The nanobody covered a largely helical surface of a Caudoviricetes immunity repressor, where glutamates and arginines lay among alanines, next to a short serine-valine-proline loop. All structures and binding effects were model predictions, and experiments might show otherwise.

Target: MHETLISVMQRNNEVPQPWHKAMLKQGLTNPRTGEPSYNALAKEAGLHTTTVVRLITGRADPRLVERQTLERVAEALSVPLKKVTEWLGESWDATAPPYTPPTGSEVLTSRQRKVLDDLIRTFISDVKYGPGNEESNPRLT

Starting nanobody: QLQLVESGGGLVQAGGSMRLSCAASRNIELLQMGWHRQAPGKQRELVAKIGRVGISYADSVKGRFTISRDNTKNTVYLQMNSLKVEDTAVYYCAAFNLETGDEYWGQGTQVTVSS

In silico complex, binder last:
């Protein structure tokens, strides 16, 4: 099974279930694509987009999320608070090991390592600041 | 059990105004209240909702409709201004308890906007 880089990047930008379905039901979508939008949910809930992205992508510790933030999200989605808490707990990965390069990576050239570093920095940016980074991929043509 | 009864609907000319009321049988302070509408042959859609932390409107009614509540009277209102023919629908009051997930619906009131 082969997964392309484009597929990985596209999957990282999608709003995951069960949030995806809940946001569609409330019309919290990008008007151009009809797909769920973190920015639309953030605006509806009165939150910063990065807060919403971190909550939904499992980058926020549920134990440290303020109750008012949970209430704002629950109200925006018209779902019970218990469901929001459950969804946050399901996506939280407190035990994930640190990333290490695969065995054999020591043979990579400096140029190859730089390309990988740039990709990793892009993913780190998505985690910290949300997938609303609209930098185009002009090199893909 | 929570009962919701809508009133205030009827016939109005395009460009006119109308105010809907929704009387609840019990205290609504902790509930998210809302108005939905269903036009003939269409699915029911959210019009407006009001909760403890915010108010939101469907794009099609933003700037023309205003939702409000009076917790002392257990009543929710929908003020509809600048009415259009496409606003013609049965309007339903709804309540949602964020803590329990319970939903409650009224039987609806007809709003007809004539050109």
């Amino acid at each position: 099974m082969h997964e392309t880089l484009i597929s990985v990047m596209q999957r990282n930008n999608e709003v995951p279930q069960p949030w995806h379905k809940a946001m569609l039901k409330q019309g919290l979508t990008n008007p151009r694509t009809g797909e769920p939008s973190y920015n639309a949910l953030a605006k509806e809930a009165g939150l910063h987009t990065t807060t919403v992205v971190r909550l939904i992508t499992g980058r926020a510790d549920p134990r440290l999320v303020e109750r008012q933030t949970l209430e704002r999200v629950a109200e925006a989605l018209s779902v019970p608070l218990k469901k929001v808490t459950e969804w946050l707990g399901e996506s939280w990965d407190a035990t994930a090991p640190p990333y290490t390069p695969p065995t054999g990576s020591e043979v990579l050239t400096s140029r190859q390592r730089k390309v990988l570093d740039d990709l990793i920095r892009t993913f780190i940016s998505d985690v910290k600041y949300g997938p609303g980074n609209e930098e185009s991929n002009p090199r893909l043509t | 059990q929570l009962q919701l009864v809508e009133s205030g609907g009827g016939l109005v000319q395009a460009g006119g105004s109308m105010r809907l009321s929704c009387a609840a049988s019990r205290n609504i302070e902790l509930l998210q209240m809302g108005w939905h509408r269903q036009a003939p042959g269409k699915q029911r859609e959210l019009v407006a909702k009001i909760g403890r932390v915010g108010i939101s409107y469907a794009d099609s009614v933003k700037g023309r409709f205003t939702i409000s509540r009076d917790n002392t009277k257990n009543t929710v209102y929908l003020q509809m201004n600048s009415l259009k023919v496409e606003d013609t629908a049965v309007y339903y009051c709804a309540a949602f308890n964020l803590e329990t997930g319970d939903e409650y619906w009224g039987q609806g009131t007809q709003v007809t906007v004539s050109s």

Numbering ran sequentially along each chain, not by an antibody scheme. Each variant was made from and compared with the parent sequence, the best design up to that point.

## Variant 1

The CDR2 mutation p.Lys49Ile came out far behind in the prediction. Lysine had hydrogen-bonded to target Gln26 and Ser78 and to the backbone of Glu75 and Ala76. The variant could not be placed reliably, probably because a hydrocarbon side chain offered none of those bonds.

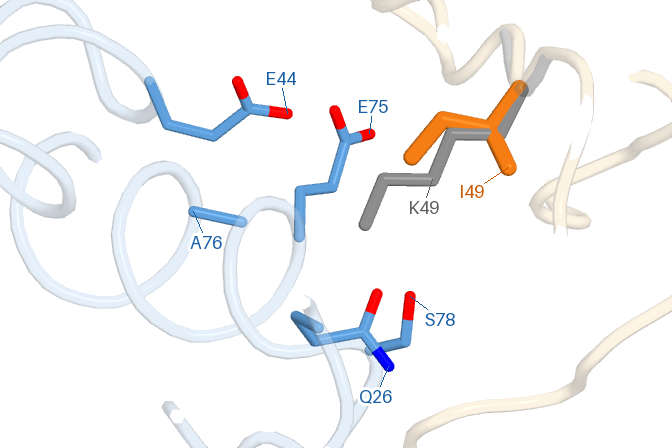
p.Lys49Ile laid onto the parent's pose, with the old side chain gray, the new one orange, and target Gln26, Glu75, Ala76 and Ser78 blue. Only one of the repeated predictions is pictured each time, with dashes for its possible hydrogen bonds; a bond that most other predictions lack is treated as absent in the text.

## Variant 2

In CDR2, p.Gly54Tyr was computed to be highly unfavorable. The glycine backbone had hydrogen-bonded to target Glu75, whereas tyrosine gave no dependable complex. The loop may have needed glycine's small size or conformational freedom.

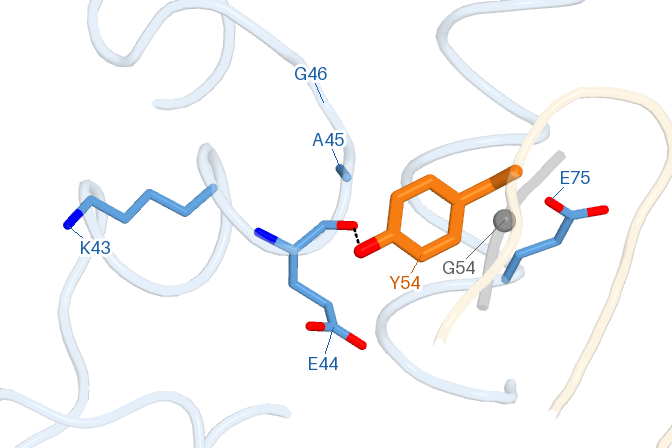
p.Gly54Tyr with target Lys43 to Gly46 and Glu75.

## Variant 3

With p.Gly51Leu in CDR2, the nanobody was expected to be a much weaker binder. Glycine had only grazed target Glu75, and leucine left the binding geometry uncertain. So slight a contact did not explain the loss.

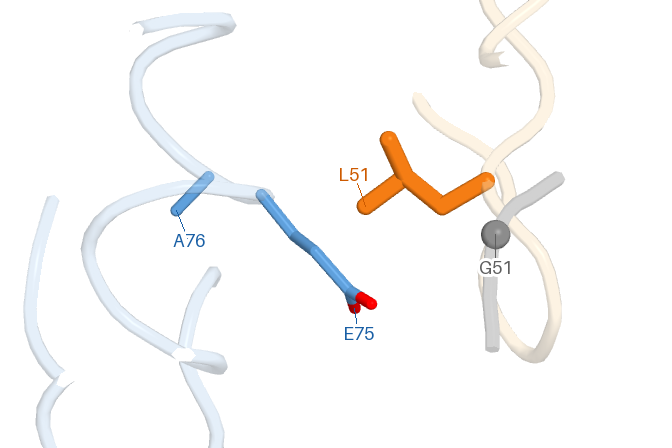
p.Gly51Leu beside target Glu75 and Ala76.

## Variant 4

The modelled interface improved with p.Leu98Ile in CDR3. Leucine had rested against target Ala74 and Glu75 and shared a backbone-to-backbone hydrogen bond with Leu81. Isoleucine kept these and added packing against Glu71 and Leu81, although binder Gly54 lost its bond to target Glu75. Branching closer to the backbone apparently suited this helix, and Ile98 was carried forward.

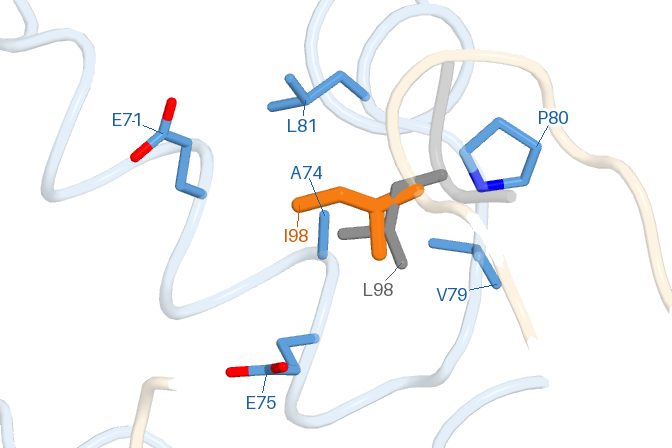
p.Leu98Ile among target Glu71, Ala74, Glu75 and Leu81.

## Variant 5

The CDR2 mutation p.Gly51Tyr came out about level in the prediction and was not kept. Unlike glycine, tyrosine hydrogen-bonded to the side chain and backbone of target Glu44 and lay against Glu75. Binder Val53 meanwhile lost its packing and backbone bond with Glu75, perhaps cancelling the gain. Since tyrosine was tolerated, bulk alone seemed unlikely to explain the earlier leucine result.

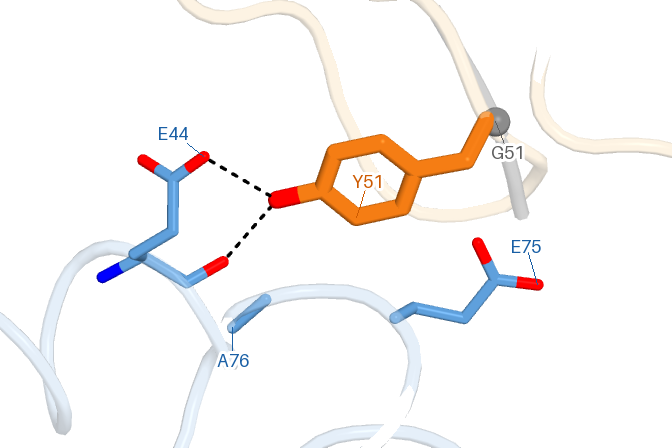
p.Gly51Tyr with target Glu44, Glu75 and Ala76.

## Variant 6

By the score, p.Lys49His was far inferior. In this parent sequence, the CDR2 lysine made a salt bridge with target Glu44 as well as its hydrogen bonds. Histidine yielded no trustworthy placement, plausibly because it was shorter and mostly uncharged.

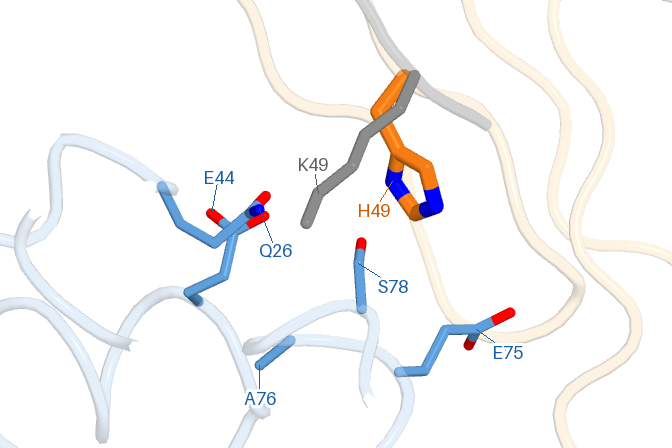
p.Lys49His laid onto the parent's pose, near target Gln26, Glu44 and Ser78.

## Variant 7

The modelled interface deteriorated with p.Ser56Ile in CDR2. Serine's hydrogen bond to target Glu44 gave way to nonpolar contact with Glu44 and Ala76. A hydroxyl was probably the better neighbor for that carboxylate.

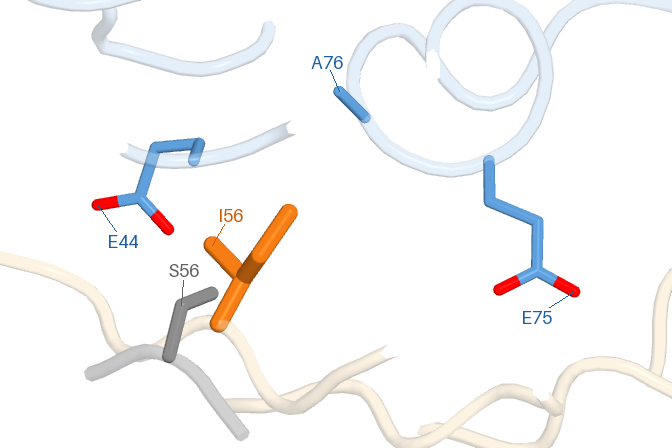
p.Ser56Ile beside target Glu44 and Ala76.

## Variant 8

The CDR2 mutation p.Val53Gln was computed to be roughly neutral, so valine stayed. Both residues leaned on target Arg72 and Glu75 and bonded to Glu75 through their backbone. The added amide found no new partner.

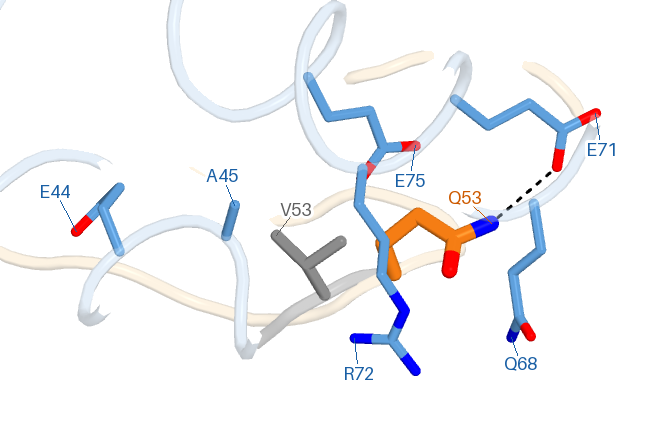
p.Val53Gln near target Arg72 and Glu75.

## Variant 9

In CDR1, p.Gln32His was expected to give a much weaker binder. Glutamine had hydrogen-bonded to target Ser78 and the Glu75 backbone, bridging loop and helix. No convincing complex emerged with histidine, whose rigid ring may have been unable to span both partners.

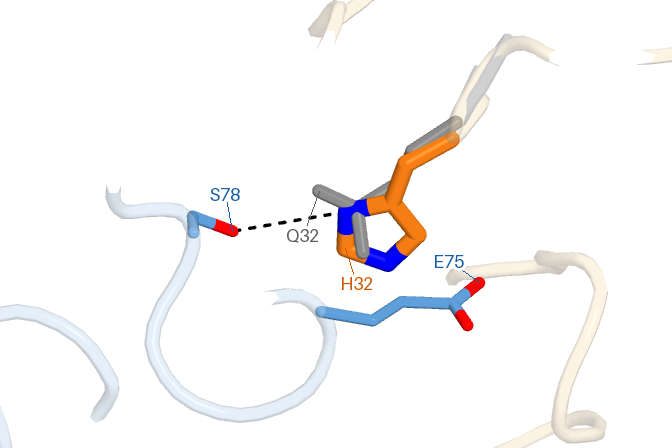
p.Gln32His with target Glu75 and Ser78.

## Variant 10

The prediction put p.Gly101Asn, in CDR3, far behind. Glycine had merely brushed target Pro80, and the variant had no reliable docking position. The contacts offered no explanation, though the loop's shape might have depended on glycine.

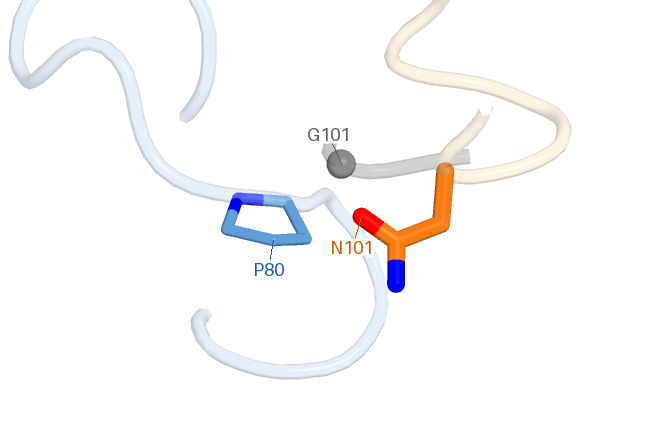
p.Gly101Asn beside target Pro80.

## Variant 11

The score was essentially unchanged by p.Arg52Lys in CDR2, and arginine was retained. Lysine preserved the salt bridge to target Glu71 and the backbone bond to Glu75, adding some packing against Glu75. Either positive side chain seemed to serve.

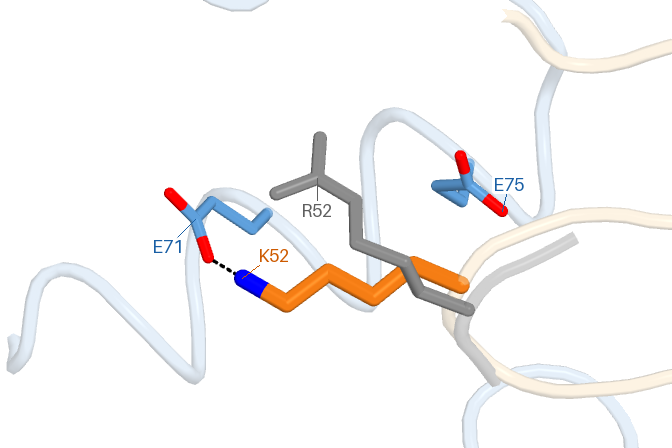
p.Arg52Lys with target Glu71 and Glu75.

## Variant 12

The CDR3 mutation p.Ile98Ser was computed to be strongly unfavorable. Isoleucine had nestled among target Glu71, Ala74, Glu75 and Leu81. Small, polar serine presumably could not fill that space, and the nanobody's placement became uncertain.

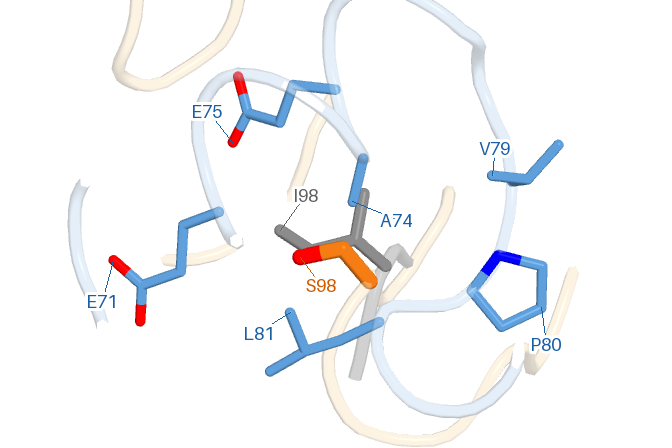
p.Ile98Ser among target Glu71, Ala74, Glu75 and Leu81.

## Variant 13

With p.Gln32Asp in CDR1, the modelled interface deteriorated sharply. Glutamine had bonded to target Ser78 and the Glu75 backbone, while aspartate gave no credible arrangement. Its shorter side chain could not donate hydrogen bonds, and its charge may have been repelled by Glu75.

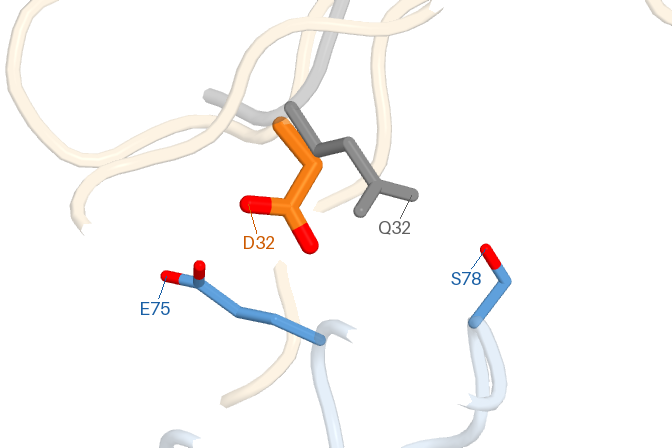
p.Gln32Asp near target Glu75 and Ser78.

## Variant 14

A much weaker binder was expected from p.Lys49Tyr in CDR2. It removed the amine that had linked target Gln26, Glu44, Ser78 and the Glu75 and Ala76 backbone, and no binding mode was well supported. Together with isoleucine and histidine, this suggested a need for lysine's flexible reach and charged tip.

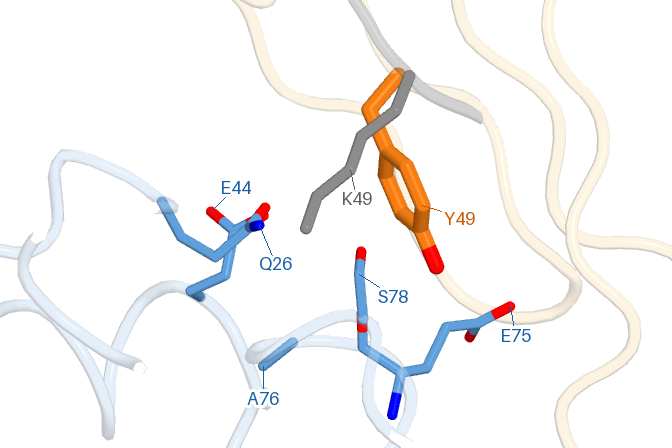
p.Lys49Tyr laid onto the parent's pose, near target Gln26, Glu44 and Ser78.

## Variant 15

The CDR3 mutation p.Glu99Tyr came out ahead in the prediction. Glutamate had formed a salt bridge with target Arg67 but sat close to the likewise negative Glu71. Tyrosine gave up the bridge, hydrogen-bonded to Glu71 and settled against Glu71 and Leu81. Relief from repulsion and the new contacts probably outweighed the loss, and Tyr99 joined the parent sequence.

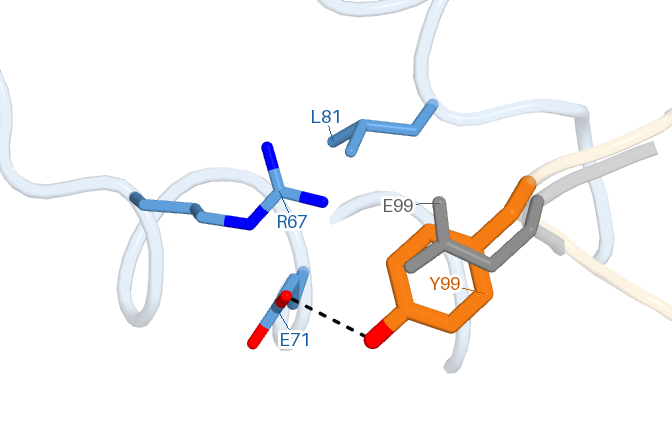
p.Glu99Tyr with target Arg67, Glu71 and Leu81.

## Variant 16

The CDR3 reversion p.Ile98Leu was inferior by the score. Leucine kept the backbone bond to target Leu81 and lay against that residue, but lost isoleucine's contacts with Glu71, Ala74 and Glu75. Isoleucine again appeared to fit the helix better, now with binder Tyr99 alongside.

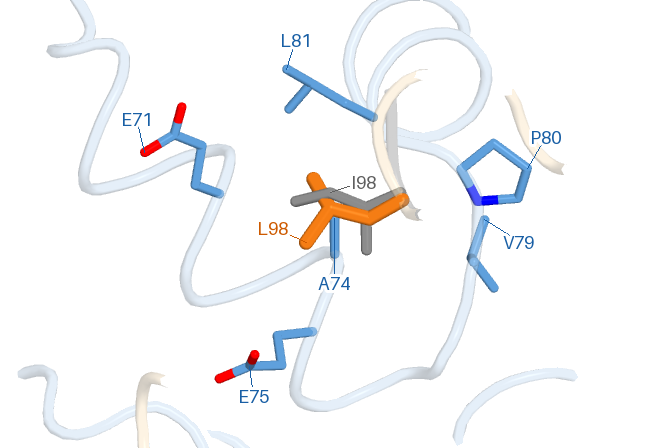
p.Ile98Leu near target Glu71, Ala74, Glu75 and Leu81.

## Variant 17

Repeated in the parent sequence carrying Tyr99, p.Ile98Ser came out far behind in the prediction. Isoleucine had covered target Glu71, Ala74 and Glu75, and with serine the complex could not be modelled dependably. The neighboring tyrosine evidently did not make up for the missing hydrophobic bulk.

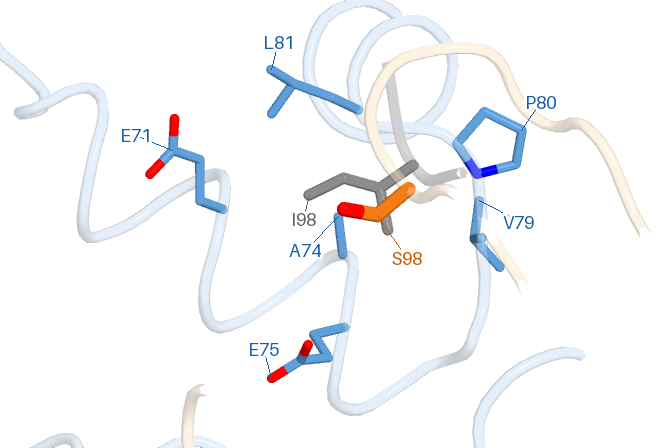
p.Ile98Ser beside target Glu71, Ala74 and Glu75.

## Variant 18

With p.Val53Tyr in CDR2, the nanobody was expected to be a stronger binder. Tyrosine retained valine's contacts with target Arg72 and Glu75, extended to Gln68 and Glu71, and hydrogen-bonded to Glu71. Binder Gly54 regained its bond to target Glu75, while binder Lys49 and Ile98 lost their contacts with that residue. A hydroxyl-tipped ring seemed to engage more of the helix than valine or glutamine had, and the mutation was kept.

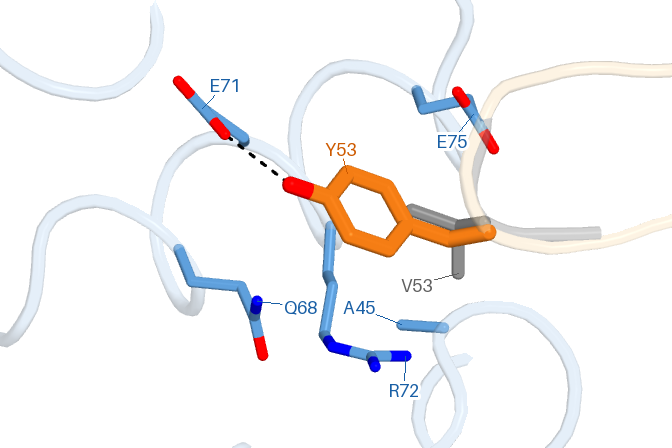
p.Val53Tyr with target Gln68, Glu71, Arg72 and Glu75.

## What the predictions favored

The best design carried p.Val53Tyr + p.Leu98Ile + p.Glu99Tyr. It came out far ahead of the start in the prediction, with a confidently modelled interface.

Final nanobody: QLQLVESGGGLVQAGGSMRLSCAASRNIELLQMGWHRQAPGKQRELVAKIGRYGISYADSVKGRFTISRDNTKNTVYLQMNSLKVEDTAVYYCAAFNIYTGDEYWGQGTQVTVSS

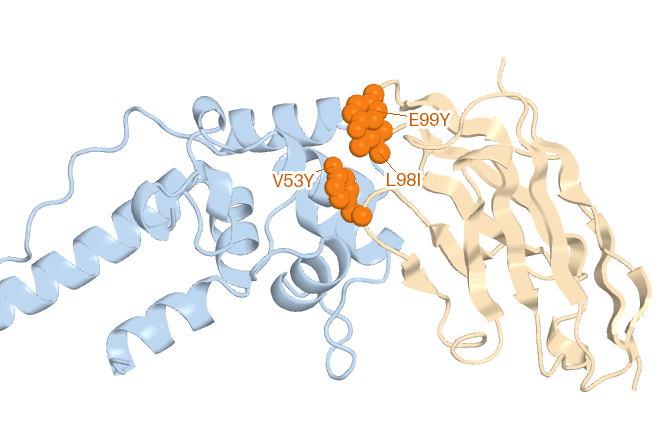
The final complex, with the target pale blue, the binder pale orange and the side chains changed from the start as orange spheres.

The predictions favored a polar core in which binder Gln32 and Lys49 bonded to target Ser78 and the backbone at the helix end, with a hydroxyl at binder position 56 facing target Glu44. They also favored nonpolar cover from binder Ile98 against the helix. Binder Phe96 lay across the target's loop, though it was never varied. Around target Glu71, the preferred binder residues were arginine or lysine at 52 and tyrosines at 53 and 99, which combined packing with hydrogen bonding.

The changes to avoid in the binder, by the same predictions, were replacing Gln32 or Lys49, making position 56 hydrophobic, and putting a small polar residue at 98. An acid at 99 fared worse than tyrosine. Glycines called for caution even where they hardly met the target: tyrosine at 51 was neutral, but leucine there, tyrosine at 54 and asparagine at 101 were all computed to be highly unfavorable.